Nanobody variants against CcmA

The target is CcmA, the cytochrome c biogenesis ATP-binding export protein of Sodalis glossinidius: MAIHNLACVRDERQLFSGLNEEFAPGDGVQIEGSNGAGKTLLLRILAGLTPPDAGEIRWRQRPLRQCRSDYYRELVYIGHRAAIKPVLTPRENLTFYQGITGLRNDYAIYRALEQVGLLGYEDVRAAGLSAGQQQRIALARLWLTSASLWILDEPLTAIDHQGAQALVRLFEQHCATGGMVIMTTHQPLPASRYRMRKVALRMAEATSCFG

The starting binder is a nanobody: EVQLVESGGGVVQPGGSLRLSCAASGFTFSKHVMHWVRQAPGKGPEWVSSIVAKGGKTLYADSVKGRFTISRDNSKNTLYLQMNSLRPEDTALYYCARTAEDLIRIVNLHDYIDYSSQGTLVTVSS

Predicted starting complex, target first:
Amino acid sequence: MAIHNLACVRDERQLFSGLNEEFAPGDGVQIEGSNGAGKTLLLRILAGLTPPDAGEIRWRQRPLRQCRSDYYRELVYIGHRAAIKPVLTPRENLTFYQGITGLRNDYAIYRALEQVGLLGYEDVRAAGLSAGQQQRIALARLWLTSASLWILDEPLTAIDHQGAQALVRLFEQHCATGGMVIMTTHQPLPASRYRMRKVALRMAEATSCFG
Amino acid sequence: EVQLVESGGGVVQPGGSLRLSCAASGFTFSKHVMHWVRQAPGKGPEWVSSIVAKGGKTLYADSVKGRFTISRDNSKNTLYLQMNSLRPEDTALYYCARTAEDLIRIVNLHDYIDYSSQGTLVTVSS
Repeated sequence: MAIHNLACVRDERQLFSGLNEEFAPGDGVQIEGSNGAGKTLLLRILAGLTPPDAGEIRWRQRPLRQCRSDYYRELVYIGHRAAIKPVLTPRENLTFYQGITGLRNDYAIYRALEQVGLLGYEDVRAAGLSAGQQQRIALARLWLTSASLWILDEPLTAIDHQGAQALVRLFEQHCATGGMVIMTTHQPLPASRYRMRKVALRMAEATSCFG
Repeated sequence: EVQLVESGGGVVQPGGSLRLSCAASGFTFSKHVMHWVRQAPGKGPEWVSSIVAKGGKTLYADSVKGRFTISRDNSKNTLYLQMNSLRPEDTALYYCARTAEDLIRIVNLHDYIDYSSQGTLVTVSS
């Protein structure tokens, strides 16, 4: 993935501009910056949910607009709010997510829910669960996906210490096999053999006017 | 040496019953989740059922739910599959399998299995 002169404006303020980065297979990337520097918005732009105000994103040397279908097949995005179906149970949400191949594996779903601390809640409608528990349903997808690119907004906030350790081990395996993780976090990562590459966003100051 | 040896296959009419057994040796059976897998002629492997190490949780594929029952006897190191109300589409090679010890992520059937038996043929003919 390549990012060329990326810029974003919100409420007539330039949150960031001139962002140039290259991310390769096997990279674990942590986006750093103060609150209001546009970290969440950058992740949404990278996920293709929001267009940038300037610049472009390239996936495998092609502009993103020319390869959207290929890009979305390789992407998992987990934002601040869980993208789950509240009328469905955790089991039903993950079954829906395993796709149309007809290869259903309830043991795989059981293991994924175990990793995020949702055993005992498999058959409770997600609407009856806490926001943190709903977010953990979305995180459980990471144990089931073959997607190579993971874009994760604050993935550690919804889980306990054991879940955080399991997630970091999963990131290590994913990156070791050529996958890519791009994430934000305010919490220290558990000890890991894999070094997260850091990218700093700096809030535009004094040069940013109301126009 | 890890060994899994299955038995109990055969030919049965639709609506009939069979019980498969899997004898385990060379590892601590009571510490492993165990699985039944089947492979129909000309098709890929299909997960059938799983049972946790202590036997308190059982899981089934939708195609067999209500008809098949997985069980284990940890004192005899033996896994069982009771198959009732058998259908022609249940015709397959059935084998037992052990969960891999370094399991992190499950995307495919083989991600979580480190040892399997050779299999016993079940034929349901009408």

The site is largely helical. Target Tyr107, Tyr110 and Arg111 form one patch, while Trp143, Leu170 and Gln173 form another that meets the binder's long CDR3 loop. Numbering is sequential along each chain and follows no antibody scheme.

All structures and rankings here come from computation, not measurement. Each step mutates the parent, the best binder so far, and only a variant that ranks higher replaces it.

Step 1. What does leucine in place of Arg105 do?

Prediction: The variant ranks lower. Arginine lies against target Trp143, Trp150 and Leu170 and hydrogen-bonds to His174. Leucine may lack the necessary reach and polar tip, but the variant has no reliable pose to confirm this.

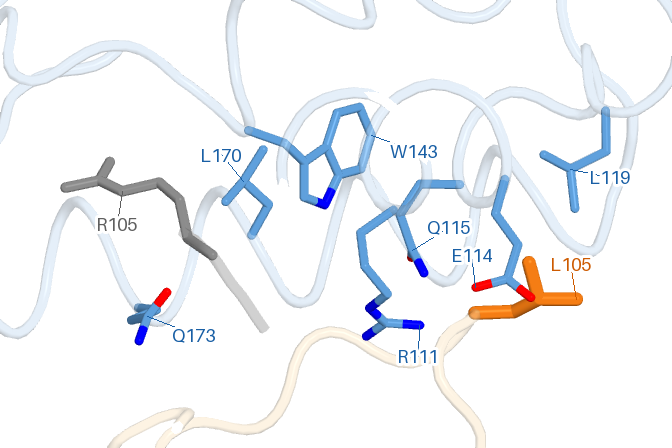
Leucine (orange) in place of Arg105 (gray), overlaid on the parent's pose, with target residues including Trp143, Leu170 and Gln173 in blue. Here and below, any dashes link polar atoms that lie close in one sampled model; only those that persist from model to model count as bonds in the text.

Step 2. How does proline in place of Leu103 fare?

Prediction: It ranks higher and joins the parent. Both residues touch target Arg111 and hydrogen-bond to it through the backbone, so contacts do not explain the gain. Proline may stiffen the loop in a useful shape.

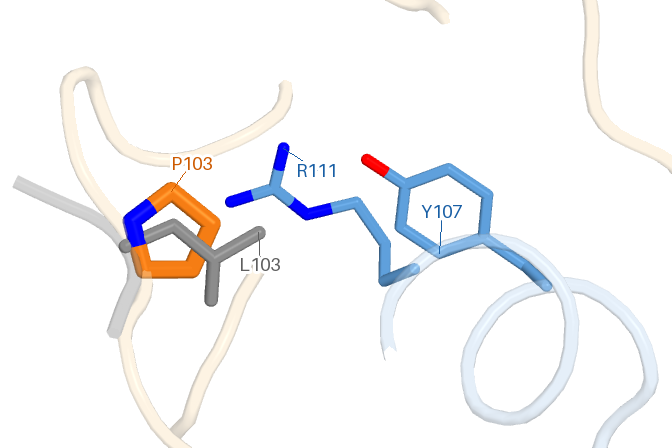
Proline in place of Leu103, beside target Tyr107 and Arg111.

Step 3. What follows from tyrosine in place of His35?

Prediction: A large predicted loss. Histidine rests against target Tyr107, whereas the variant cannot be placed with confidence. The bigger ring may disturb a close fit.

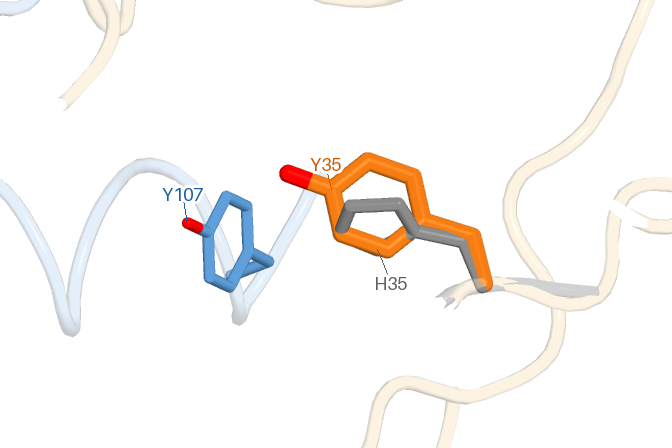
Tyrosine in place of His35, overlaid on the parent's pose near target Tyr107.

Step 4. What about methionine in place of His35?

Prediction: Predicted binding is much weaker. No dependable pose emerges, suggesting that a flexible, nonpolar chain cannot reproduce histidine's contact with target Tyr107.

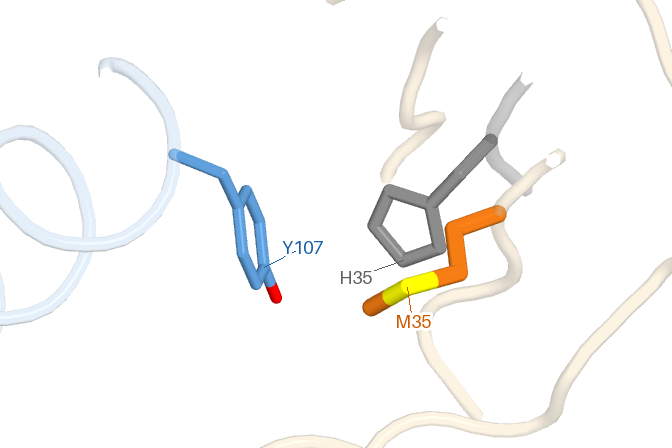
Methionine in place of His35, with target Tyr107.

Step 5. And valine in place of His35?

Prediction: This ranks far lower, again with an uncertain pose. Larger, flexible and smaller replacements all lose, so histidine's particular shape or polarity probably matters beside target Tyr107.

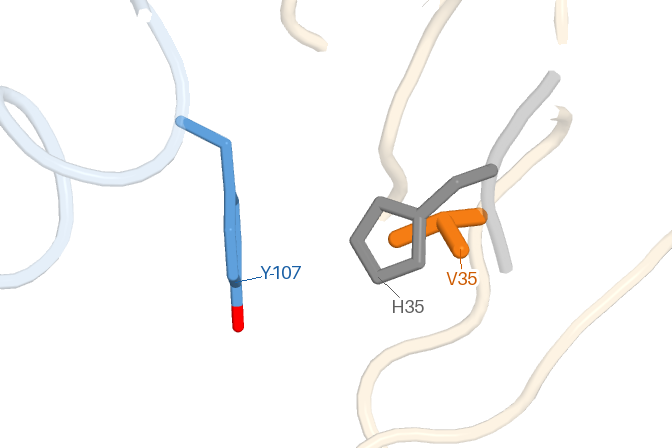
Valine in place of His35, with target Tyr107.

Step 6. What happens with aspartate in place of Val33 and isoleucine in place of Val52?

Prediction: A large predicted gain, and both mutations carry forward. Val33 simply touches target Tyr107; aspartate adds a hydrogen bond to it and a salt bridge to target Arg111. Ile52 keeps valine's contact with target Tyr110 and also reaches Tyr107. Elsewhere, binder Thr99 gains a hydrogen bond to target Tyr107, while binder Pro103 loses its contacts with Arg111. Charge pairing and fuller enclosure of the tyrosine plausibly help, though neither mutation can be credited alone.

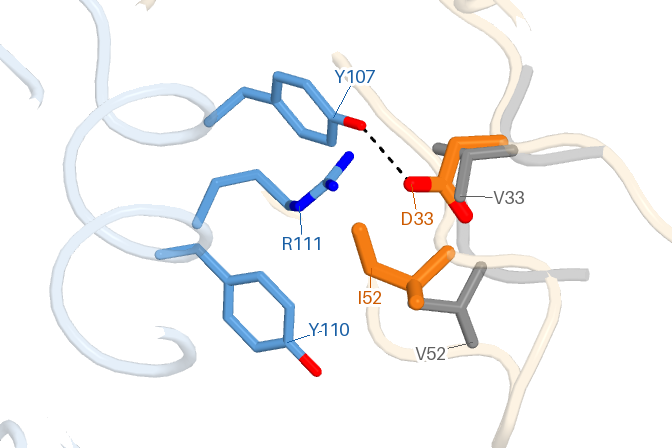
Aspartate in place of Val33 and isoleucine in place of Val52, with target Tyr107, Tyr110 and Arg111.

Step 7. How do tyrosine in place of Ile104 and glutamate in place of Ile106 fare?

Prediction: The pair ranks far lower. In the parent, Ile104 meets target Leu170 and Gln173, while Ile106 nestles against target Tyr107, Ala108 and Arg111 and shares a backbone hydrogen bond with Trp143. The new tyrosine only grazes Trp143 and Gln173, and the glutamate just brushes Gln173. Burying a charge at position 106 may be costly, but this step does not isolate that effect.

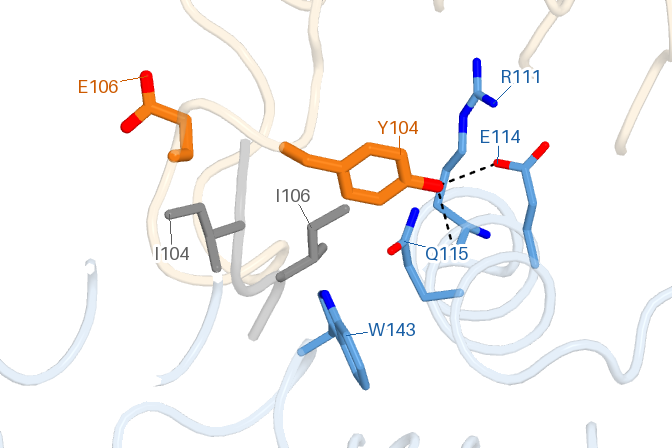
Tyrosine in place of Ile104 and glutamate in place of Ile106, with the parent overlaid on the new pose near target Arg111, Glu114, Gln115 and Trp143.

Step 8. What does glycine in place of Asn108 do?

Prediction: The rank is about the same, so asparagine stays. Neither residue holds a steady contact with the target, and a new contact between binder Val107 and target Leu144 brings no clear benefit.

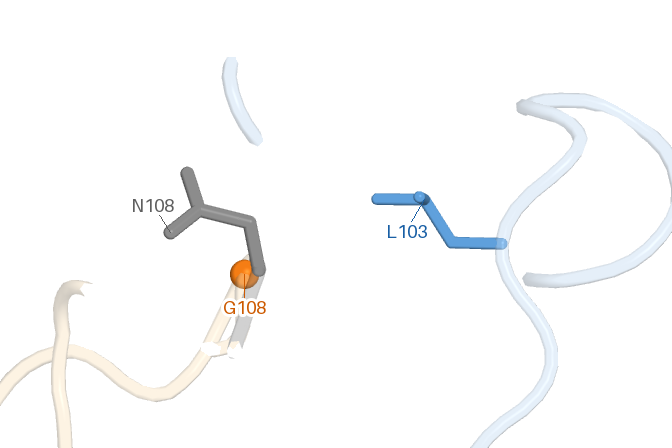
Glycine in place of Asn108, near target Leu103.

Step 9. What follows from tyrosine in place of His32?

Prediction: Predicted binding is essentially unchanged, probably because neither ring consistently touches the target. The parent keeps histidine.

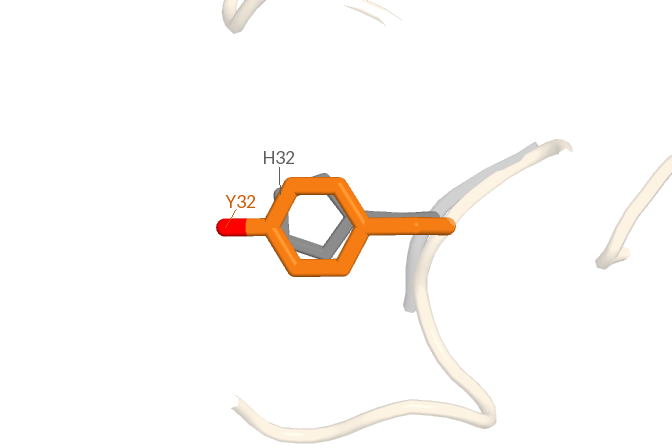
Tyrosine in place of His32, with no target residue near enough to draw.

Step 10. What about methionine in place of Ile104 with leucine in place of Arg105?

Prediction: Predicted binding is weaker. Methionine keeps target Gln173 but trades Leu170 for Arg169. Leucine retains only Leu170, giving up arginine's contact with Trp143 and hydrogen bond to His174. Binder Ile106 gains contacts with target Ala112, Trp143 and Leu144, which evidently do not compensate. Step 1 points to leucine as a likely cause; methionine's share is unknown.

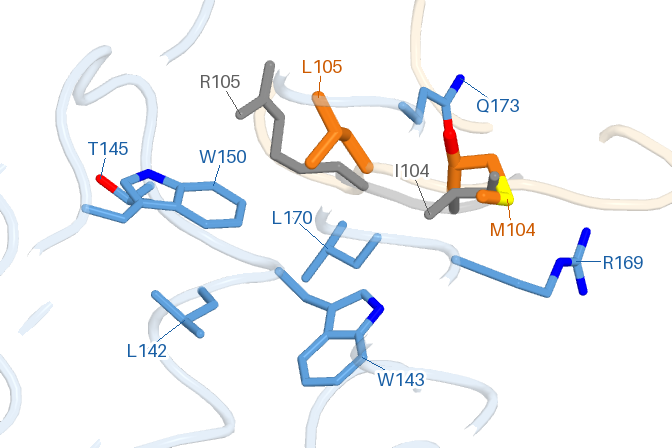
Methionine in place of Ile104 and leucine in place of Arg105, near target Trp143, Arg169, Leu170 and Gln173.

Step 11. What happens with arginine in place of Lys57 and phenylalanine in place of Ile104?

Prediction: The variant ranks about level, and neither mutation is kept. Arginine repeats lysine's contact with target Tyr110 and salt bridge to Glu122. Phenylalanine, like isoleucine, meets target Leu170 and Gln173. Each seems to do its predecessor's job.

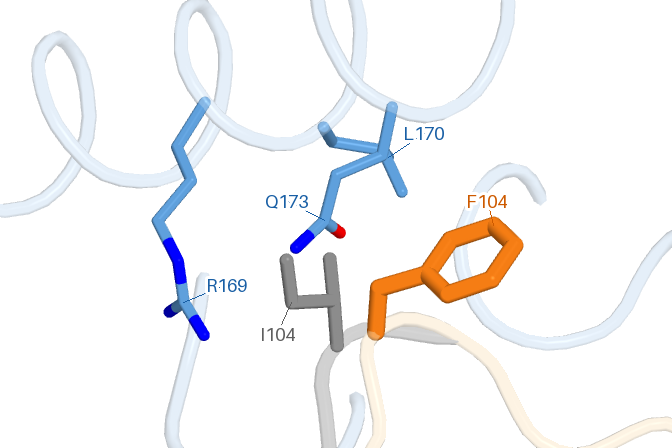
Phenylalanine in place of Ile104, with target Arg169, Leu170 and Gln173.

Step 12. How do isoleucine in place of Leu59 and valine in place of Thr99 fare?

Prediction: Together they give a predicted loss. Isoleucine keeps leucine's contacts with target Tyr107 and Tyr110 and adds Asp106. Valine touches Tyr107 but, lacking a hydroxyl, loses threonine's hydrogen bond to it. That is a plausible cause, although altered branching at position 59 could also contribute.

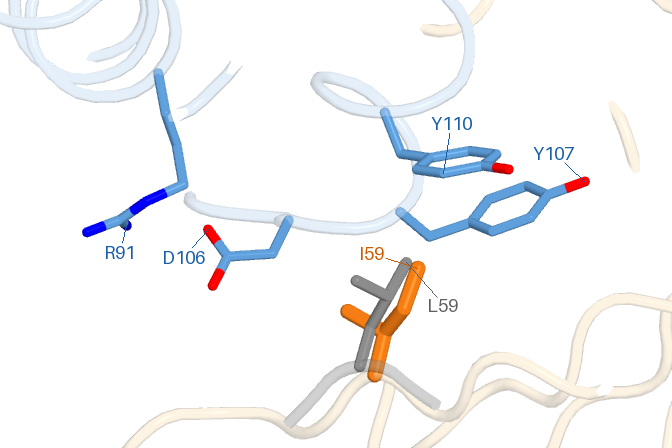
Isoleucine in place of Leu59, with target Arg91, Asp106, Tyr107 and Tyr110.

Step 13. What does phenylalanine in place of Ile104 do alone?

Prediction: The rank hardly moves, and isoleucine stays. The ring keeps the contacts with target Leu170 and Gln173 and adds His174, so extra bulk here appears tolerated but unrewarded.

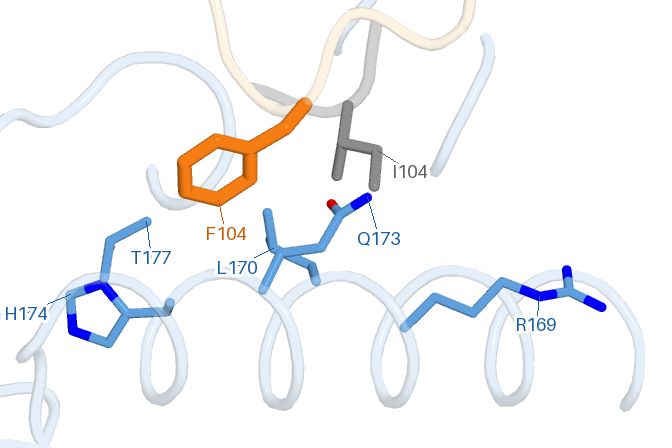
Phenylalanine in place of Ile104, near target Leu170, Gln173 and His174.

Step 14. And phenylalanine in place of Ile106?

Prediction: Predicted binding is much stronger, making this the parent. Phenylalanine preserves the contacts with target Tyr107, Ala108 and Arg111 and the backbone bond to Trp143, and now also presses against that tryptophan. The ring probably fills the space between the two patches better.

Nearby, binder Ile104 regains a backbone hydrogen bond to target Trp143 seen in the starting design, and binder Val107 reaches target Leu144. Binder Arg105 gains contact with target Gln173 but loses its bond to His174, which therefore seems dispensable.

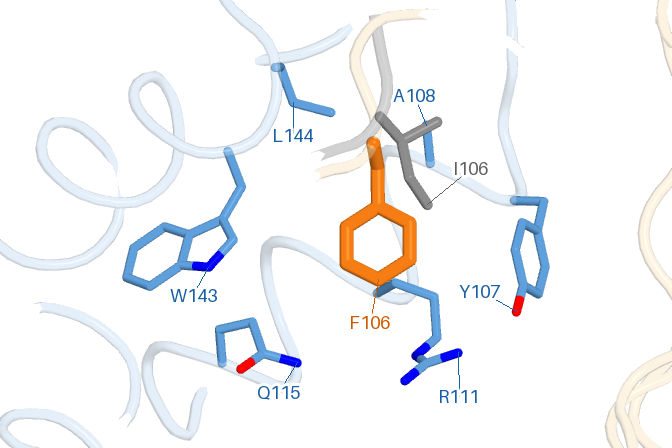
Phenylalanine in place of Ile106, among target Tyr107, Ala108, Arg111 and Trp143.

Step 15. What follows from asparagine in place of Asp102?

Prediction: There is no clear change in rank, so aspartate remains. Its salt bridge to target Arg169 disappears, and asparagine makes no lasting contact. The bridge may add little, as is common when water competes for the charges.

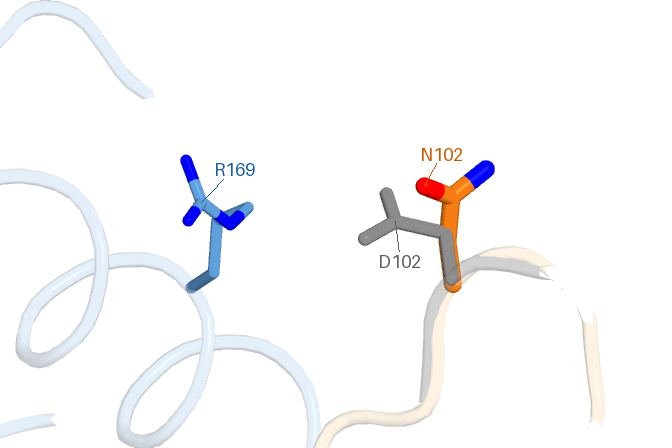
Asparagine in place of Asp102, near target Arg169.

The best design overall comes from step 14. It carries Asp33, Ile52, Pro103 and Phe106, ranks far higher than the start and has a confidently modelled interface.

Its sequence is: EVQLVESGGGVVQPGGSLRLSCAASGFTFSKHDMHWVRQAPGKGPEWVSSIIAKGGKTLYADSVKGRFTISRDNSKNTLYLQMNSLRPEDTALYYCARTAEDPIRFVNLHDYIDYSSQGTLVTVSS

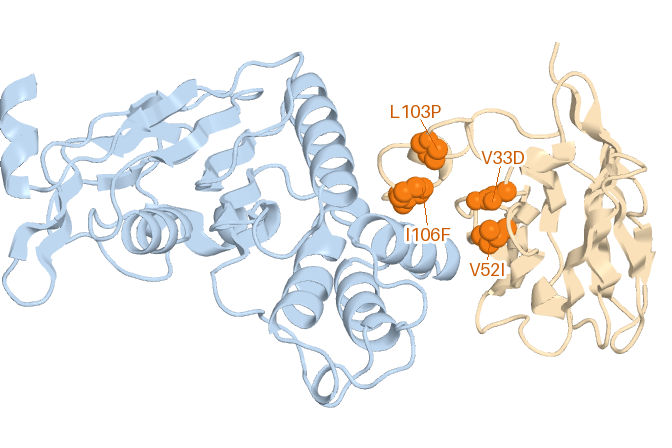
The final complex, with the target pale blue, the binder pale orange and side chains that differ from the start as orange spheres.

The predictions favor a binder that surrounds target Tyr107 with both packing and hydrogen bonds. On the binder, that means histidine at 35, aspartate at 33, which also pairs with target Arg111, and threonine at 99, supported by Trp47, Ser50 and Tyr112. Aliphatic side chains at 52 and 59 span target Tyr107 and Tyr110.

In CDR3, they favor proline at 103, a hydrophobic residue at 104, arginine at 105 and especially phenylalanine at 106, against target Trp143. The mutations tried at binder positions 32, 102 and 108 make little difference. The predictions argue against replacing His35 or putting leucine at 105 and, less certainly because the mutations come in pairs, against a negative charge at 106 or removing the hydroxyl at 99.